Researcher: The site on our target, S-adenosylmethionine decarboxylase proenzyme from the DPANN group, puts an exposed strand edge beside a helix, with greasy side chains lying among charged ones. How does a minibinder satisfy backbone, hydrocarbon and charge together?

The target sequence is MKNSNSPATGYHLIAELHGCPKELLEKVDILKEILMGSAKDAGFDIVNDAFYQFEPVGATGVVVLSASHISAHTWPEFNYVALDIYSCGGAERAKKAFDLCVKRFKSKKFEVKEVLRFR

The starting binder is SIEEAIEAFLEEGIDDEDAIVVLAAYLFEKNGGNVTLDLDELGFESYEDYALQLMEEDPDFAEFYYEYFRQ

Predicted complex (target, then binder):
Amino acid sequence: MKNSNSPATGYHLIAELHGCPKELLEKVDILKEILMGSAKDAGFDIVNDAFYQFEPVGATGVVVLSASHISAHTWPEFNYVALDIYSCGGAERAKKAFDLCVKRFKSKKFEVKEVLRFR
Amino acid sequence: SIEEAIEAFLEEGIDDEDAIVVLAAYLFEKNGGNVTLDLDELGFESYEDYALQLMEEDPDFAEFYYEYFRQ
Repeated sequence: MKNSNSPATGYHLIAELHGCPKELLEKVDILKEILMGSAKDAGFDIVNDAFYQFEPVGATGVVVLSASHISAHTWPEFNYVALDIYSCGGAERAKKAFDLCVKRFKSKKFEVKEVLRFR
Repeated sequence: SIEEAIEAFLEEGIDDEDAIVVLAAYLFEKNGGNVTLDLDELGFESYEDYALQLMEEDPDFAEFYYEYFRQ
């Protein structure tokens, strides 16, 4: 049995970001700057990343963190970002990274739910 | 005092990034882990503006905000 004082092993935020200006969602370089910057500023250690530029616009990417990951997929034509953040180290850094993404994507409407993993 | 701090927030404003963080934390606690917030539907231009109004209207939020950063 796991240590009774441990936080949940996996904390997963699944988010819908709406009302994001399309110019922030079109180019992979901007997506990468937002995701990696938000992860770093939330206190995560970045280990690796993979990003892909869609044509003519739109991008997807995953940032591998020491005990976590963040991914996003953009639809500029709908002003929308599908965002997920998985953390093995507790909820606080994941919530912070989410909040930074909401701000940096300039989202005017968000929906987010938490899912506890390996409970 | 908490009253003096709340007055200062109302007079001087608060950081929009802090507003996002505390709003999300408060709504998570209140709603059990499912949060939706839509600034346009609420009629606000920023998270700061919404949080400041909520501080005036919801004493529980005002106290939650005050205590959130005092750790």

Modeller: The starting model pairs the binder's strand with the target's, from Lys108 to Glu114, and lays the binder's second helix against the target helix bearing Asp99 and Lys103. All structures and outcomes here are computational predictions, not measurements, and only experiments could confirm them.

Researcher: Take glutamate in place of Pro59, in the binder's fourth helix. The proline has no lasting contact with the target.

Modeller: The mutant ranks about level with the starting design, which remains the incumbent. The glutamate finds no partner either.

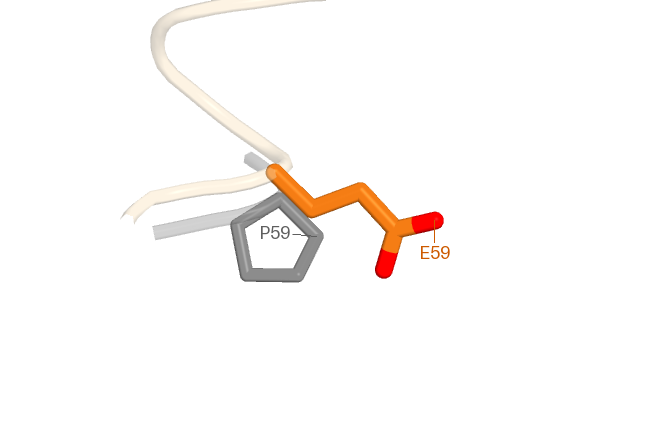
Glutamate in place of Pro59, with no target residue near enough to draw; close-ups show old side chains gray, new ones orange and target residues blue. In every panel, a dashed line is a polar contact in that particular model; the discussion ignores those that don't recur across predictions.

Researcher: What about tryptophan in place of Leu37? This binder strand residue rests against the target's Phe110 and hydrogen-bonds to it, backbone to backbone.

Modeller: It ranks worse, and the binder can no longer be placed reliably. The indole ring may be too bulky where the strands pair.

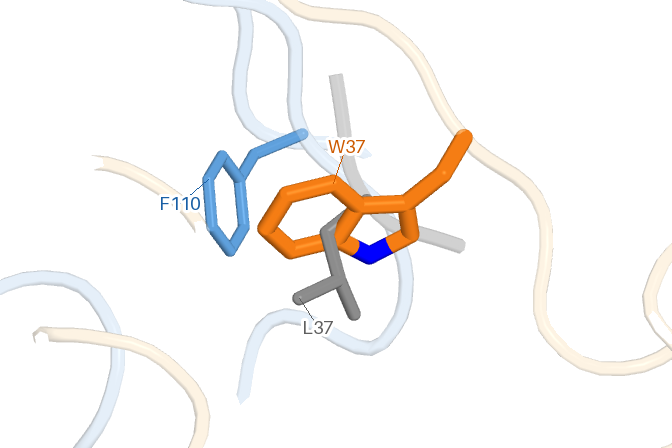
Tryptophan in place of Leu37, beside the target's Phe110.

Researcher: And methionine in place of Ala24, which only grazes the target's Asp99 from the second helix?

Modeller: The ranking hardly moves, so the alanine stays. Methionine reaches the target's Lys95 and Phe98, and binder Leu39 meets target Lys108. But binder Phe28 and Val35 lose the target's Lys95 and Phe110 respectively, so gains and losses may cancel.

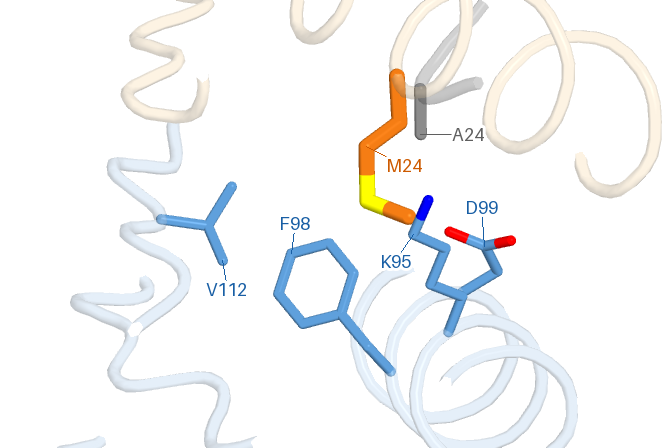
Methionine in place of Ala24, with target Lys95, Phe98, Asp99 and Val112.

Researcher: Consider lysine in place of Asp40, a binder loop residue just brushing the target's Lys108.

Modeller: That mutant ranks worse and has no dependable docked position. Putting a positive charge near the target's lysines plausibly causes repulsion.

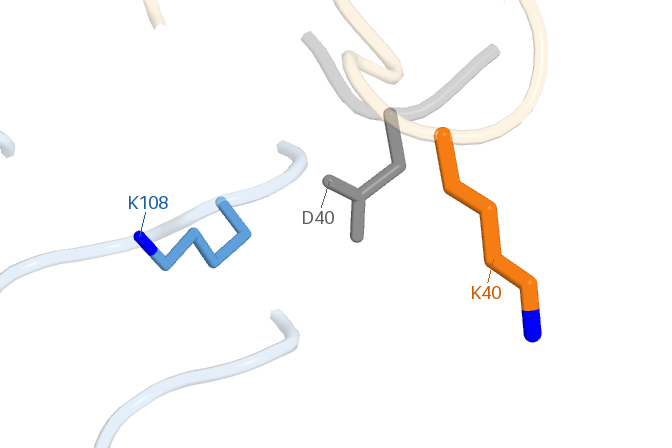
Lysine in place of Asp40, near the target's Lys108.

Researcher: How does methionine in place of Phe28 fare? From the second helix, the ring lies against the target's Leu13, Lys95, Val112 and Glu114.

Modeller: It ranks better and becomes the incumbent. Of those partners, methionine keeps only Val112. A flexible hydrophobic chain may fit more comfortably than a rigid ring, though the contacts alone don't explain the gain.

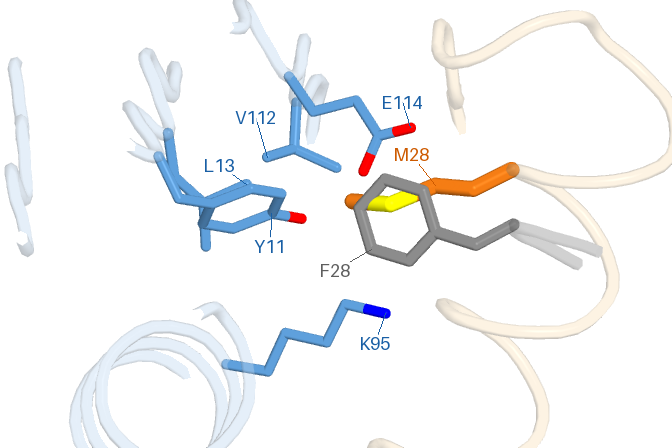
Methionine in place of Phe28, amid target Tyr11, Leu13, Lys95, Val112 and Glu114.

Researcher: Suppose we have glutamate in place of Leu37, the strand residue paired with the target's Phe110.

Modeller: The result ranks far worse, with no trustworthy placement. Burying a carboxylate against an aromatic ring would strip away its water without supplying a countercharge, which is the likely cost.

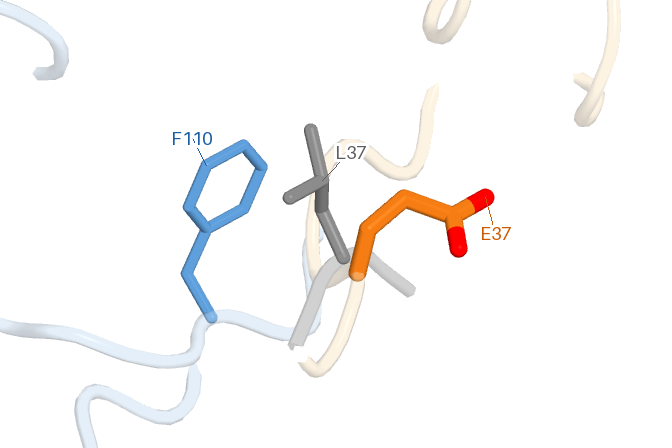
Glutamate in place of Leu37, laid onto the earlier design's pose beside target Phe110.

Researcher: What of alanine in place of Val35? In the incumbent, this strand residue has a backbone hydrogen bond with the target's Val112.

Modeller: Alanine ranks better and is carried forward. The bond survives, binder Met28 now touches target Glu114, and binder Val21 gains a backbone hydrogen bond to target Asp99. Perhaps the smaller side chain lets the neighbouring helix settle against the target.

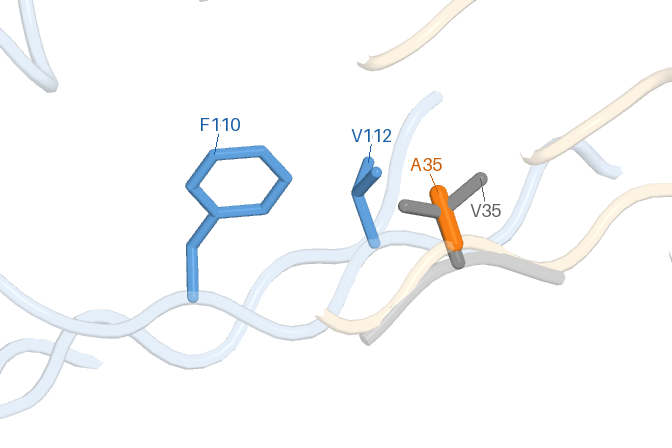
Alanine in place of Val35, with target Phe110 and Val112.

Researcher: Now take isoleucine in place of Asn34 together with valine in place of Leu37. The asparagine leans on the target's Lys113, and the leucine still pairs with its Phe110.

Modeller: This mutant ranks better and takes over as incumbent. Both new residues keep the old contacts. Beta-branched side chains favor strands and may steady this one, but neither mutation can be credited separately.

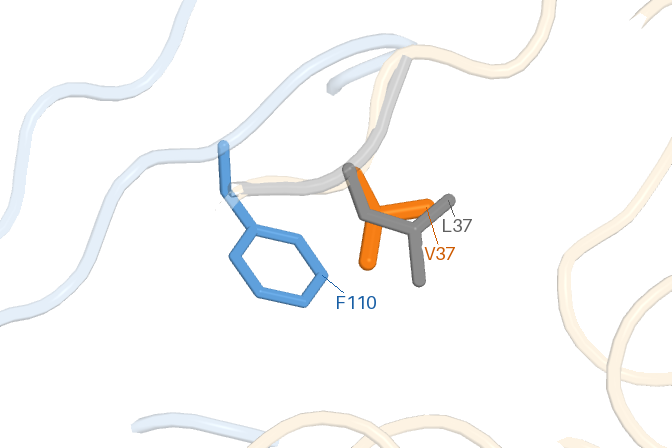
Valine in place of Leu37, against the target's Phe110.

Researcher: What happens with phenylalanine in place of Val37 and histidine in place of Tyr68? The valine contacts target Phe110, while the fourth-helix tyrosine skims target Glu92 and Lys95.

Modeller: Together they rank far worse, and the docking becomes uncertain. Crowding at binder position 37 would fit the tryptophan result, though the histidine may contribute.

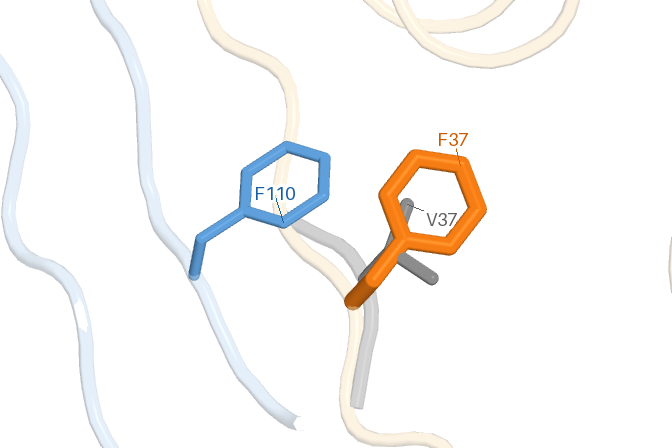
Phenylalanine in place of Val37, beside the target's Phe110.

Researcher: Consider serine in place of Asp16 with isoleucine in place of Ala35. The second-helix aspartate lightly touches target Asp99 and Lys103, and the alanine bonds to the backbone of target Val112.

Modeller: Against the incumbent, this ranks far worse. Serine still grazes Lys103 and isoleucine keeps the backbone bond, so the contacts offer little explanation. Extra bulk at position 35 is a reasonable suspect, since alanine outranks valine, but the serine clouds that inference.

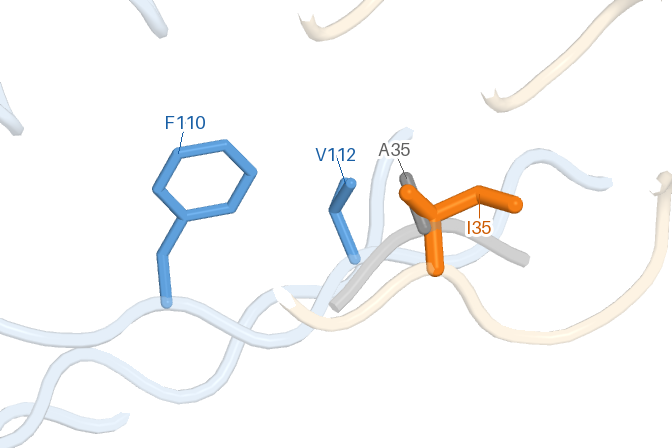
Isoleucine in place of Ala35, with target Phe110 and Val112.

Researcher: And valine in place of Met28 plus tyrosine in place of Val37? The methionine now sits against the target's Leu13, Val112 and Glu114, and Val37 against its Phe110.

Modeller: The pair ranks far worse and yields no convincing complex. Another ring at position 37 may crowd the strands, while valine at 28 has less reach and suits a helix poorly. Either could be responsible.

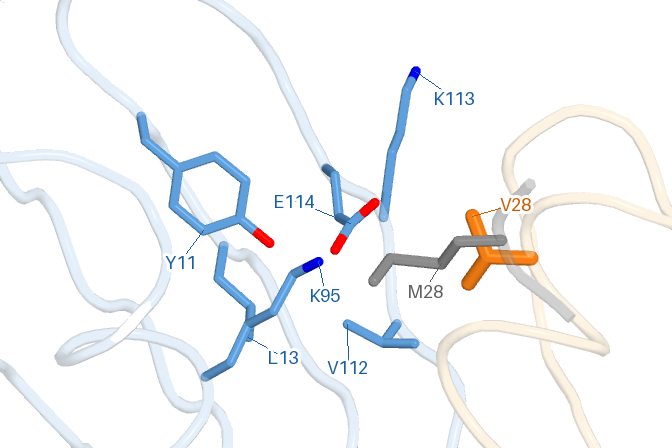
Valine in place of Met28, with target residues including Leu13, Val112 and Glu114.

Researcher: How about leucine in place of Asp16 and serine in place of Ile20? The aspartate hovers by target Asp99 and Lys103, while the isoleucine presses on both and on target Val102.

Modeller: There is little change in rank, and the incumbent stands. Leucine makes no persistent contact. Serine keeps Val102 and hydrogen-bonds to Asp99, which may offset the lost packing.

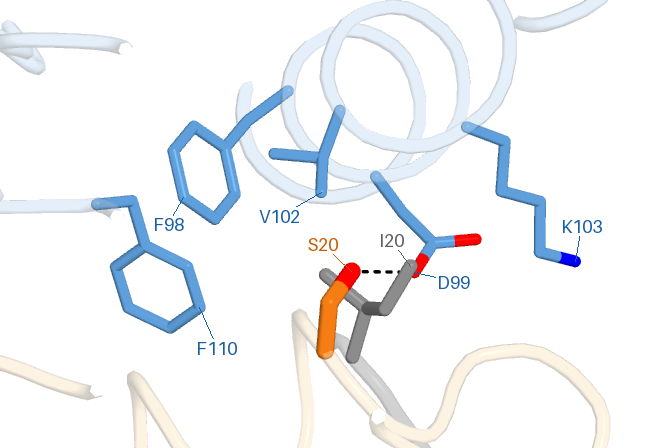
Serine in place of Ile20, with target residues including Asp99, Val102 and Lys103.

Researcher: Take asparagine in place of Leu42, a binder loop residue with no regular target partner.

Modeller: It ranks worse. Asparagine has no partner either, so the interface doesn't account for it. The leucine may support the binder's own fold.

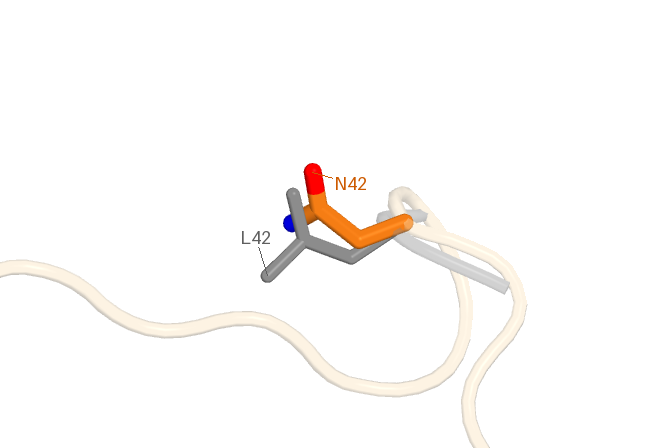
Asparagine in place of Leu42, with no target residue close enough to show.

Researcher: What about serine in place of Val21 with valine in place of Thr36? Val21 touches target Lys95 and Asp99, with a backbone hydrogen bond to the latter. The threonine has only glancing contact with target Phe110 and Glu111.

Modeller: The mutant ranks better and replaces the incumbent. Serine hydrogen-bonds to Asp99, and the new valine nestles against Glu111. A hydroxyl suits a carboxylate, and valine can cover glutamate's hydrocarbon stem, so either or both may help.

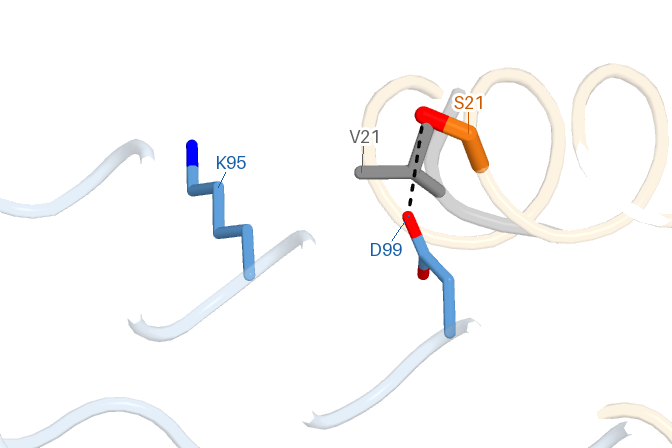
Serine in place of Val21, near target Lys95 and Asp99.

Researcher: And aspartate in place of Ala25, which has no stable target contact from the second helix?

Modeller: The two rank about equally, so alanine is retained. Aspartate meets target Lys95 in a salt bridge, but binder Glu17 loses its packing and salt bridge with target Lys103. One ion pair apparently just replaces another.

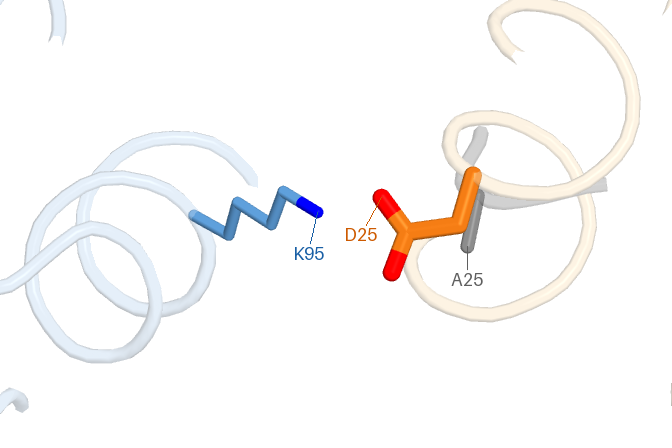
Aspartate in place of Ala25, beside the target's Lys95.

Researcher: What does leucine in place of Tyr47 do? From the third helix, the tyrosine lies against target Val102 and Phe110 and hydrogen-bonds to the backbone of target Ser107.

Modeller: Leucine ranks far worse, keeping only Phe110. The binder's Glu17, Ala24 and Leu39 also lose their packing with the target's Leu100, Phe110 and Lys108, respectively. The ring and hydroxyl together probably anchor this side of the interface.

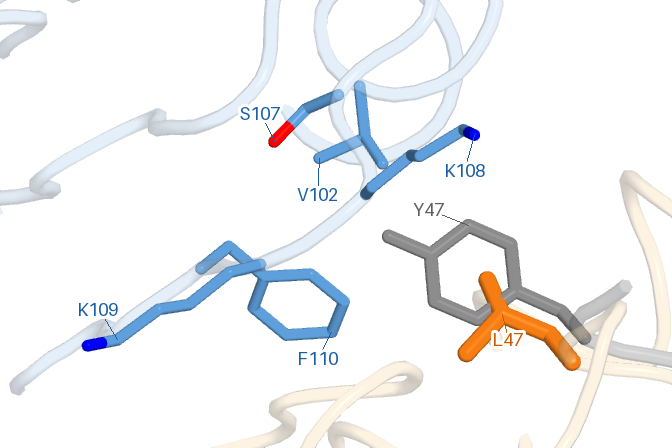
Leucine in place of Tyr47, with target residues including Val102, Ser107 and Phe110.

Researcher: Which design comes out on top?

Modeller: The incumbent carrying Ser21, Met28, Ile34, Ala35, Val36 and Val37. It ranks far better than the start, and its interface is predicted with confidence.

Its sequence is SIEEAIEAFLEEGIDDEDAISVLAAYLMEKNGGIAVVDLDELGFESYEDYALQLMEEDPDFAEFYYEYFRQ

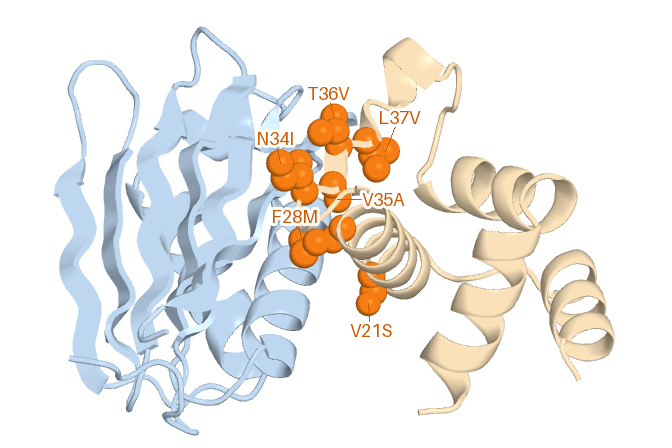
The whole final complex, with the target pale blue, the binder pale orange and side chains that differ from the start as orange spheres.

Researcher: So what does this target want from a binder?

Modeller: The predictions favor strand pairing, with the backbones of binder residues 33, 35, 37 and 39 bonded to target Glu114, Val112, Phe110 and Lys108. Along that binder strand, they favor alanine at 35 and a modest aliphatic side chain at 37. Beta-branched hydrophobics appear suitable at 34 and 36, while Asp38 pairs with target Lys109.

In the binder's helices, the preferred model has flexible methionine at 28 over target Val112, serine at 21 bonding to target Asp99, and Glu17 pairing with target Lys96 and Lys103. Tyrosine at 47 supplies both a ring for packing and a hydroxyl for the target's backbone.

The predictions argue against large rings or a negative charge at binder position 37, lysine at 40, asparagine at 42, leucine at 47 and probably bulk at 35. They also give little reward for a new contact that displaces an existing one.